# Designing a minibinder against a Swi5-domain-containing protein

How does a small protein grip a helical surface where greasy side chains lie among charged ones? Burying hydrocarbon is favorable, but burying an unpaired charge is costly. This site, on a Swi5-domain-containing protein from Agaricomycetes, poses that problem to a 94-residue minibinder.

Target sequence: MHAHVSQQAQEARAAALQDEIDQLQNTLGKEENAEKIVSRHIKLLHRYNEAKDAAQIIMGKLAAHKQTTIRQIHEDFGVADED

Starting binder: GKSAAEKLKEIAKIILRILEEIAKTLKENGEEGGVIEIELPPEIFESAAELFIEYFGDIEVEEDEDEYYFEFVVEYDGDEFTIIFYARKSRRSQ

Backbone model:
């Protein structure tokens, strides 16, 4: 009687510990996926900002050739920062 | 809304249209072709080169002692205008 109850209690504790291990392993996997997603997103935003800077420089060159303002070129070509 | 990748593609298209407008403007001013040089800061140059390679292809970044550069040819009304993008090497100037 006593030994049977103690063994059953030990098995319940082991199962609970295994459940905690499984949940921790799952959480760590989700955190790794989220980190990869965030890192990729940051890289794309960086590329986008630098590409906009290149477009701005090239628009300045066009504005000089047309003897007009950079604002007018922005309106014509739609490069804006309202994204 | 648009994803960052879609925004990159749109920026590439806008740049192409701006370069075509430069060529058109030069043609309307009497040029029958030519070379246009556009200096970019080094980090902007790297990003522009990646963009051109990805969306326009057939781009080789070259270098000499003082500069990195690549060429892009734009045609307008039968005339070719070569756009040279370049960045100065940070440098070790002597």
């Amino acid at each position: 009687m006593h030994a049977h109850v103690s063994q059953q209690a030990q098995e319940a504790r082991a199962a609970a510990l295994q459940d905690e291990i499984d949940q921790l392993q799952n959480t760590l996997g989700k955190e790794e996926n989220a980190e990869k997603i965030v890192s990729r997103h940051i890289k794309l935003l960086h590329r986008y900002n630098e590409a906009k800077d290149a477009a701005q420089i090239i628009m300045g060159k066009l504005a000089a050739h047309k003897q007009t303002t950079i604002r007018q070129i922005h309106e014509d070509f739609g490069v804006a920062d309202e994204d | 809304g648009k994803s960052a990748a879609e925004k990159l593609k749109e920026i590439a298209k806008i740049i192409l249209r701006i370069l075509e407008e430069i060529a058109k403007t030069l043609k309307e001013n009497g040029e029958e072709g030519g070379v246009i040089e556009i200096e970019l800061p080094p980090e902007i140059f790297e990003s522009a080169a990646e963009l051109f390679i990805e969306y326009f292809g057939d781009i080789e970044v070259e270098e000499d002692e003082d500069e990195y550069y690549f060429e892009f040819v734009v045609e307008y009304d039968g005339d070719e205008f070569t756009i040279i993008f370049y960045a100065r090497k940070s440098r070790r100037s002597q």

All structures and binding outcomes here come from computation, not experiment. Swaps and numbered positions refer to the binder; residues with three-letter names are the target's unless marked otherwise. Each trial modifies the current lead, initially the starting binder, and is compared with it.

## Trial 1: I14L/I22L/L40M

Q: What follows from I14L/I22L/L40M?

A: Predicted binding is much stronger, and this becomes the current lead. In helix 1, leucine at 14 adds Phe77 to its Val79 contact, while leucine at 22 keeps Leu62 and trades Lys61 for His65. Methionine at loop position 40 reaches beyond Ile57 to Ala54 and Ile58. Binder Asn29 also gains a hydrogen bond to the His65 backbone. Better hydrophobic fit is plausible, though no swap is isolated.

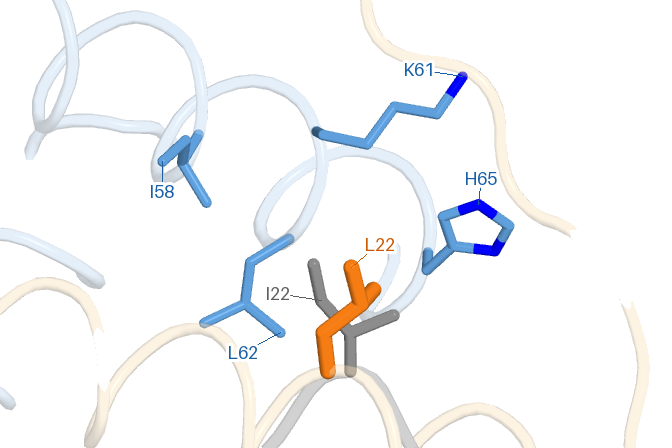
I22L near target Ile58, Lys61, Leu62 and His65, with the old side chain gray, the new orange and target residues blue. Throughout, dashed lines are the polar contacts of just the one model drawn; some don't hold up in repeat predictions, and the text doesn't count them.

## Trial 2: A4I/L8E

Q: How does A4I/L8E, early in helix 1, fare?

A: Predicted affinity is essentially unchanged, so the current lead stays. Isoleucine at 4 adds His41, Leu45 and Tyr48 to alanine's Leu44 contact. Glutamate at 8 exchanges packing against Arg47 and Tyr48 for an Arg47 salt bridge, while binder Glu50 loses its own. Gains and losses may cancel.

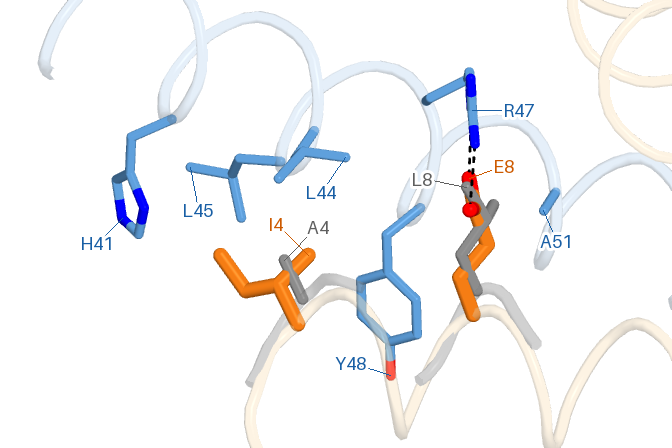
A4I/L8E with target His41, Leu44, Leu45, Arg47, Tyr48 and Ala51.

## Trial 3: A4L/I11V

Q: What does A4L/I11V do?

A: The pair is expected to enhance affinity and joins the current lead. Leucine at 4 extends from Leu44 to His41, Leu45 and Tyr48, while the smaller valine at 11 retains Tyr48, Ala51 and Lys52. Covering more nonpolar surface probably helps, although isoleucine reaches the same residues in trial 2 without a net gain.

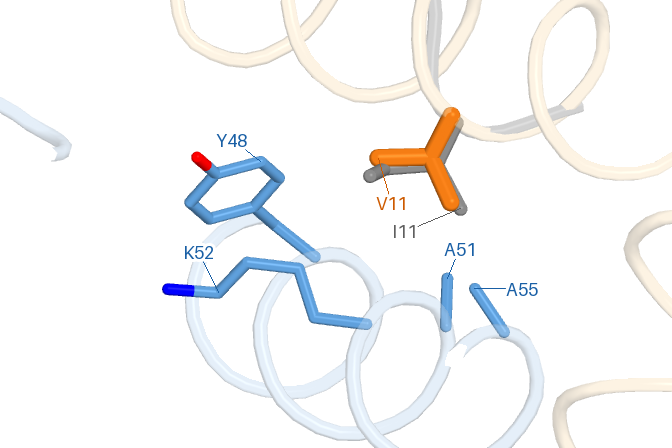
I11V with target Tyr48, Ala51, Lys52 and Ala55.

## Trial 4: E43R/A48L/Y69F

Q: What comes of E43R/A48L/Y69F?

A: Predicted binding holds level, and the swaps are dropped. In helix 2, arginine at 43 and leucine at 48 turn glancing contacts into packing against Glu50 and Ala54, respectively. Position 69, in strand 2, has no lasting target contact either way. Extra contact evidently need not pay.

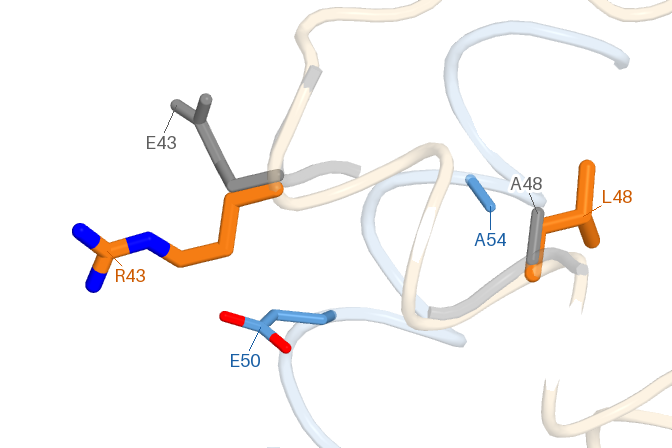
E43R/A48L with target Glu50 and Ala54.

## Trial 5: A5E/I18L/E21D

Q: How does helix 1 respond to A5E/I18L/E21D?

A: Predicted affinity is higher, making this the current lead. Position 5, previously unengaged, now pairs with Arg40 and rests against Leu44. Leucine at 18 keeps Ile58, Met59 and Phe77 but loses Leu62. The shorter aspartate at 21 preserves the Lys66 salt bridge and contacts with Leu62 and Phe77. The new charge pair may contribute, but its share is unknown.

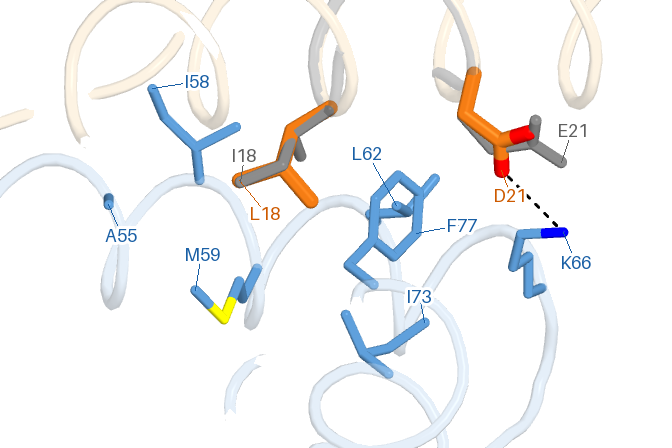
I18L/E21D with target Ile58, Met59, Leu62, Lys66 and Phe77.

## Trial 6: V11S/T25Y/I38R

Q: What is the effect of V11S/T25Y/I38R?

A: Predicted binding is far weaker, and the current lead stands. No reliable bound arrangement emerges, so explanations rest on the old contacts. Serine at 11 offers less hydrocarbon to Tyr48 and Ala51, tyrosine at 25 could crowd His65 and Lys66, and arginine at 38, in strand 1, could repel Lys61.

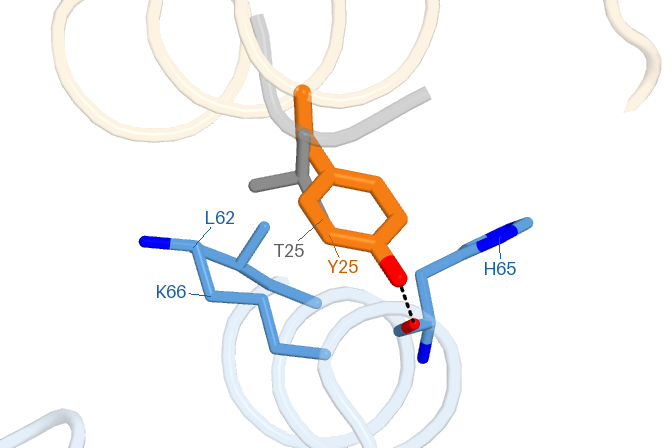
T25Y with target Leu62, His65 and Lys66.

## Trial 7: L8M/D21E/T25I

Q: Where does L8M/D21E/T25I leave the design?

A: These swaps are expected to reduce affinity and are discarded. Methionine at 8 adds Tyr48 and Ala51 to Arg47, and positions 21 and 25 keep their partners. However, binder Asn29 loses its hydrogen bond to His65, perhaps because replacing the nearby threonine disturbs the local fit.

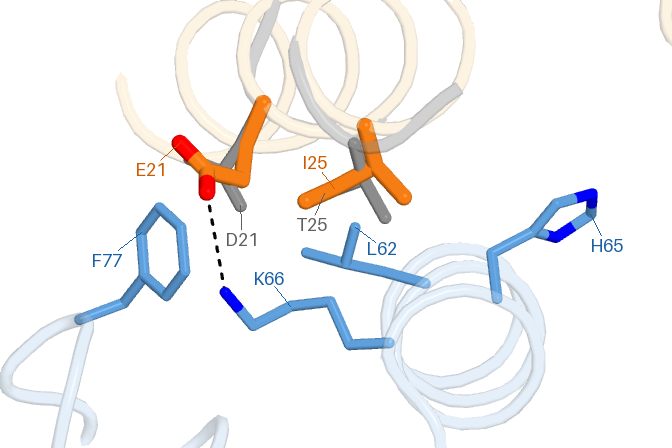
D21E/T25I with target Leu62, His65, Lys66 and Phe77.

## Trial 8: E5V/V11Y/T25E

Q: What happens with E5V/V11Y/T25E?

A: Predicted affinity is lower, so nothing carries forward. Valine at 5 cannot pair with Arg40, and tyrosine at 11 trades Ala51 for Ala55. Glutamate at 25 gains a Lys66 salt bridge, but binder Asp21 leaves Leu62 and the His65 hydrogen bond again disappears. The new bridge apparently cannot compensate.

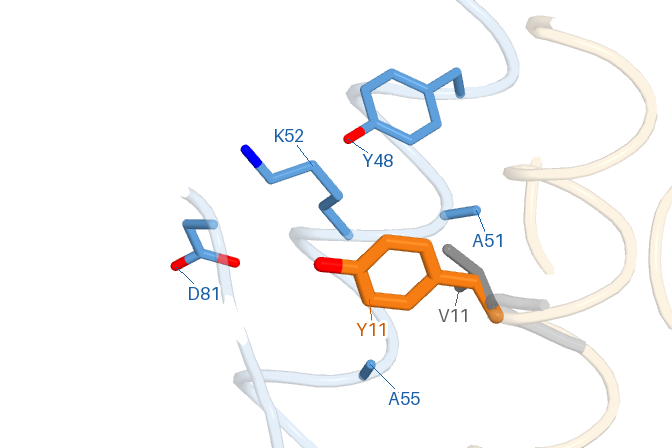
V11Y with target Tyr48, Ala51, Lys52 and Ala55.

## Trial 9: L18V/E43D/I44L

Q: How does L18V/E43D/I44L compare?

A: Predicted binding is about the same, and the current lead remains. Valine at 18 keeps Ile58, Met59 and Phe77 and adds Leu62. In helix 2, position 43 still only grazes Glu50, while leucine at 44 keeps Glu50 and Asp53 but loses Ala54. These aliphatic exchanges seem tolerated.

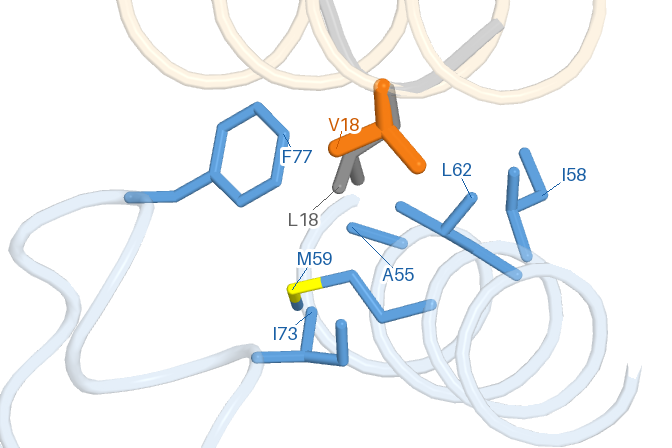
L18V with target Ile58, Met59, Leu62 and Phe77.

## Trial 10: K7E/L18P/D21N

Q: What does K7E/L18P/D21N bring?

A: Predicted affinity is much lower, with no dependable model of the complex, and the swaps are rejected. Position 7 reverses the charge that pairs with Asp83, and position 21 neutralizes the partner of Lys66. Proline lacks a backbone amide hydrogen and may distort helix 1 where it meets Ile58, Met59 and Phe77.

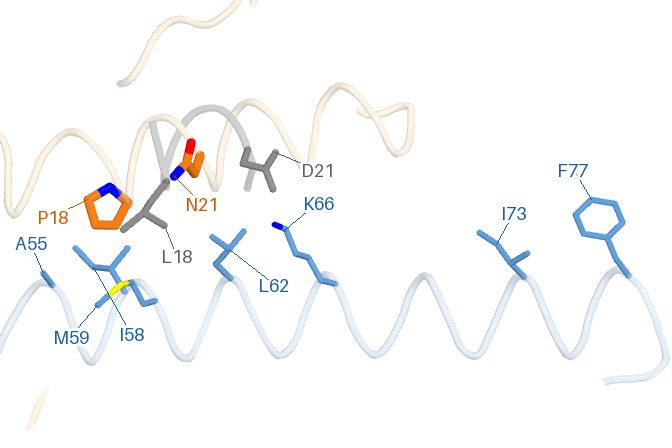
L18P/D21N with target Ile58, Met59, Leu62, Lys66 and Phe77.

## Trial 11: L4M/L22Q/E54M

Q: What results from L4M/L22Q/E54M?

A: The combination is expected to reduce affinity sharply and is set aside. Methionine at 4 loses His41, polar glutamine at 22 loses His65, and methionine at 54, in helix 2, forfeits an Arg47 salt bridge. Binder Leu14 also leaves Phe77 and Val79. New contacts with Ile57 and Ile58 suggest a shifted binder.

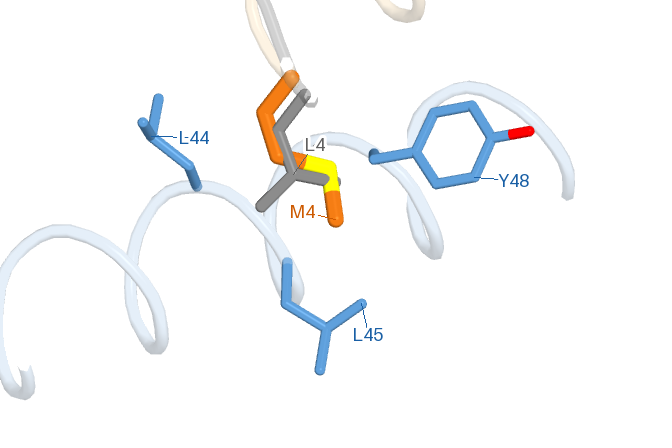
L4M with target Leu44, Leu45 and Tyr48, the old binder overlaid on the new pose.

## Trial 12: L22E/T25H/I44R

Q: How does L22E/T25H/I44R perform?

A: Predicted binding is much weaker, leaving the current lead in place. Glutamate at 22 gains a His65 hydrogen bond and a Lys66 salt bridge, and arginine at 44 pairs with Asp53. Yet histidine at 25 loses His65, and binder Leu18 and Leu19 leave Ile58. The polar gains probably cannot repay the lost packing and the cost of stripping water from charges.

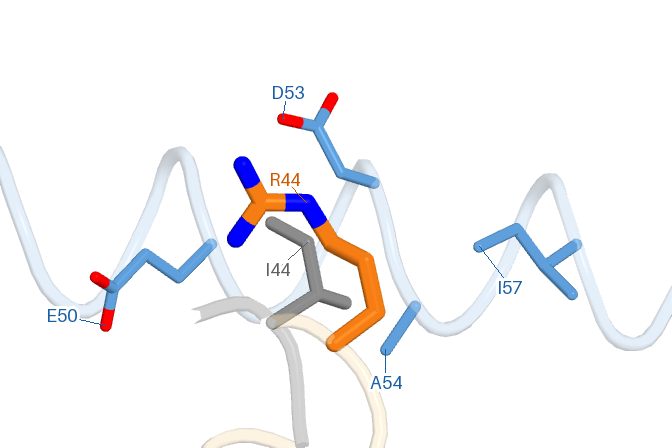
I44R with target Glu50, Asp53, Ala54 and Ile57.

## Trial 13: L4M/L14I/E50D

Q: What is predicted for L4M/L14I/E50D?

A: Predicted affinity is lower, and the swaps are not kept. Methionine at 4 retains leucine's partners this time. Isoleucine at 14 loses Val79 and only brushes Phe77, while aspartate at 50, in helix 2, loses the Arg47 salt bridge. Shape and reach seem to matter even between similar side chains.

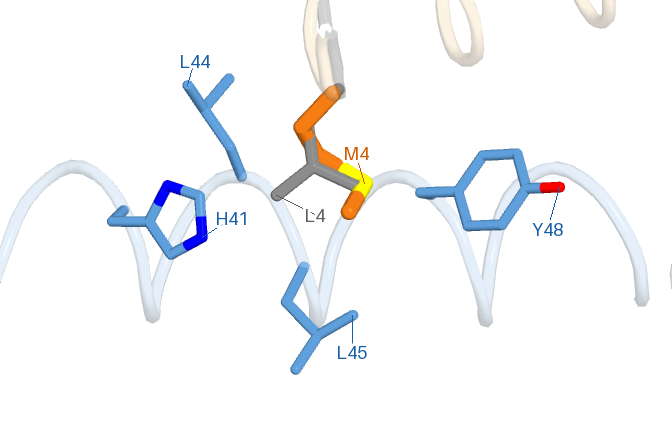
L4M with target His41, Leu44, Leu45 and Tyr48.

## Trial 14: R17S/L18Y/E43L

Q: What changes with R17S/L18Y/E43L?

A: Predicted binding is far weaker, so the current lead stays. Positions 17 and 18 both lose Phe77, as does binder Asp21, although tyrosine at 18 adds Ala55 and Leu62 and leucine at 43 meets Glu50. The ring may be too bulky here, and serine too short to replace arginine's packing.

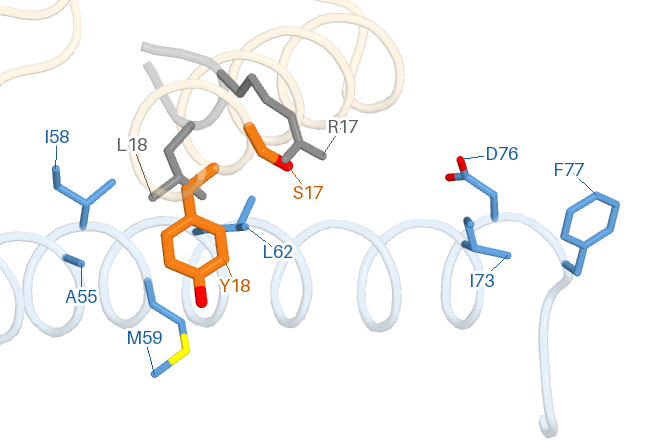
R17S/L18Y with target Ile58, Met59, Leu62 and Phe77.

## Trial 15: L4V/R17K/N29H

Q: What does L4V/R17K/N29H yield?

A: This set is expected to reduce affinity and is dropped. Lysine at 17 keeps Phe77, but valine at 4 misses His41 and Tyr48, and histidine at 29 loses the His65 hydrogen bond. Binder Glu5 also releases Arg40. Both ends of helix 1 appear to loosen.

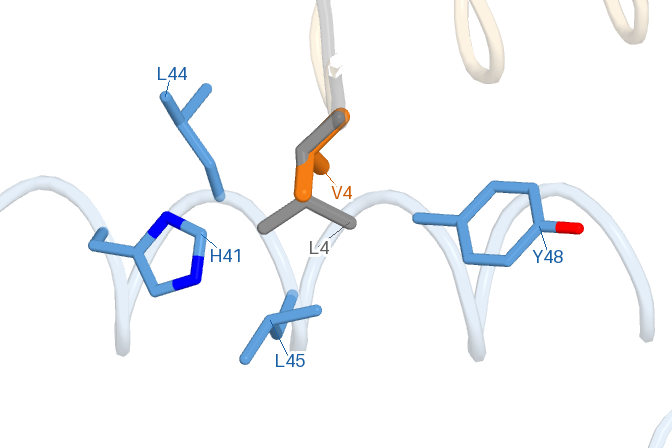
L4V with target His41, Leu44, Leu45 and Tyr48.

## Trial 16: I36V/M40L/E43G

Q: How does I36V/M40L/E43G turn out?

A: Predicted affinity is effectively steady, and the current lead is retained. Positions 36 and 43 only skim Lys61 and Glu50, respectively, before and after. Leucine at 40 keeps Ile57 but gives up Ala54 and Ile58, suggesting that methionine's extra reach is dispensable here.

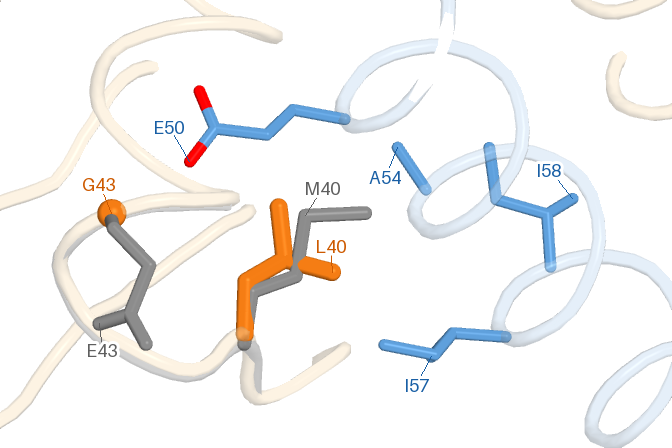
M40L/E43G with target Glu50, Ala54, Ile57 and Ile58.

## Trial 17: E5Q/K7Q

Q: What does neutralizing two charges with E5Q/K7Q do?

A: Predicted binding is comparable, and neither swap is adopted. The Arg40 and Asp83 salt bridges vanish, but packing against Leu44 and Tyr48 survives, and glutamine at 7 hydrogen-bonds to Tyr48. These bridges may be worth little, which cautions against crediting trial 5 to charge alone.

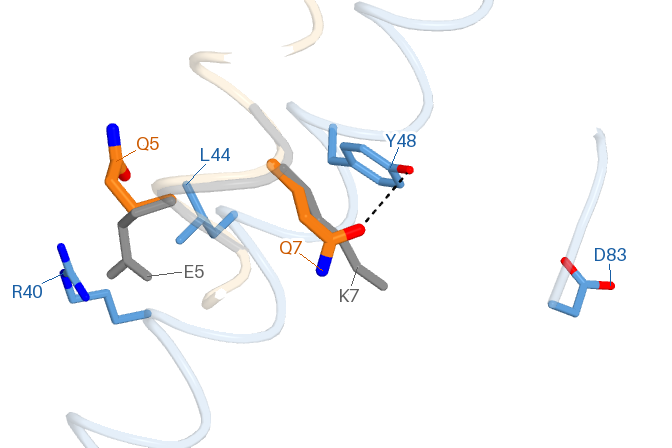
E5Q/K7Q with target Arg40, Leu44, Tyr48 and Asp83.

## Trial 18: R17E/E43D

Q: What follows from R17E/E43D?

A: Predicted affinity is lower, and the current lead stands. Glutamate at 17 still touches Phe77 but brings negative charge toward Asp76, while aspartate at 43 now lies close to Glu50. Repulsion at either spot is plausible, though E43D appears in trial 9 without a net penalty.

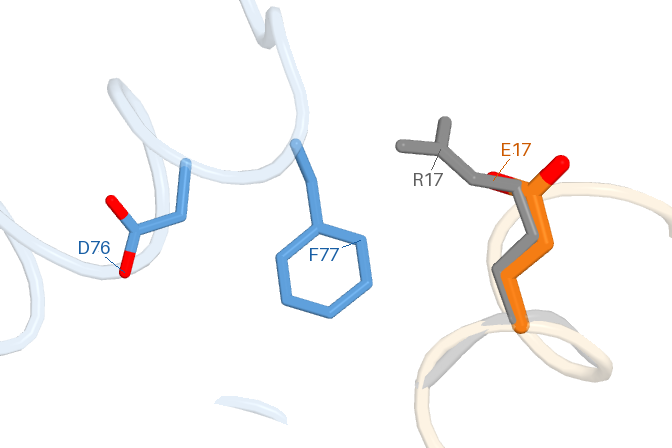
R17E with target Asp76 and Phe77.

## Trial 19: E32S/G34E

Q: What is the effect of E32S/G34E?

A: Predicted binding shows no clear change, and the swaps are left out. Neither loop position 32 nor strand position 34 holds a target contact before or after, which probably explains the indifference.

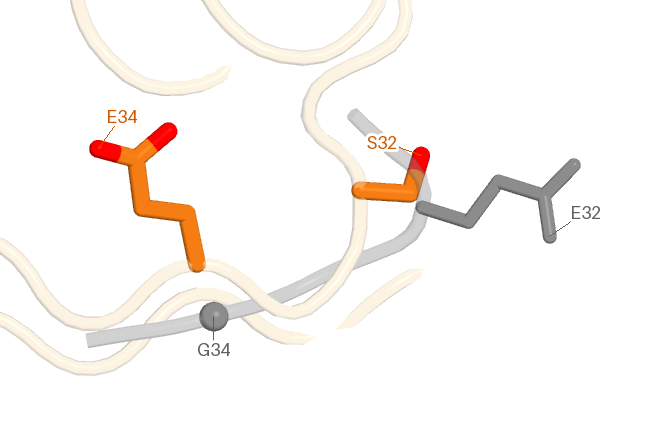
E32S/G34E, with no target residue near enough to draw.

## What this target wants

The best design comes from trial 5 and carries A4L/A5E/I11V/I14L/I18L/E21D/I22L/L40M. Its predicted binding is much stronger than the starting binder's, with a confidently modelled interface.

Final binder: GKSLEEKLKEVAKLILRLLEDLAKTLKENGEEGGVIEIEMPPEIFESAAELFIEYFGDIEVEEDEDEYYFEFVVEYDGDEFTIIFYARKSRRSQ

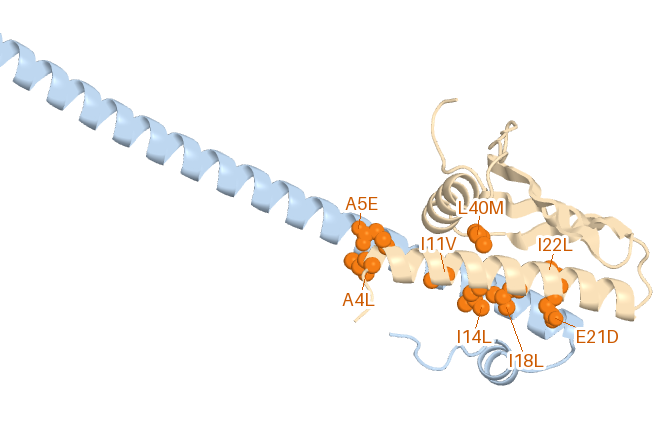
The final complex, target pale blue and binder pale orange, with side chains that differ from the start as orange spheres.

Most swaps are tested in groups, so individual preferences remain inferences. The predictions favor an aliphatic stripe along helix 1: leucine at 4 against Leu44, Leu45 and Tyr48, valine at 11 over Ala51, leucine at 14 against Phe77 and Val79, leucine or valine at 18 against Ile58 and Met59, and leucine at 22 against Leu62 and His65. Hydrophobic side chains at 15, 19, 40 and 85 complete the cover around Ile57 and Ile58.

Around that stripe, they favor a long, positive side chain at 17, aspartate at 21 for Lys66, threonine at 25, asparagine at 29 for the His65 backbone, and glutamates at 50 and 54 for Arg47. The charges at 5 and 7 appear optional.

They disfavor proline at 18, tyrosine at 11 or 18, larger residues at 25, polar residues at 11 or 22, and salt bridges gained at the expense of central packing.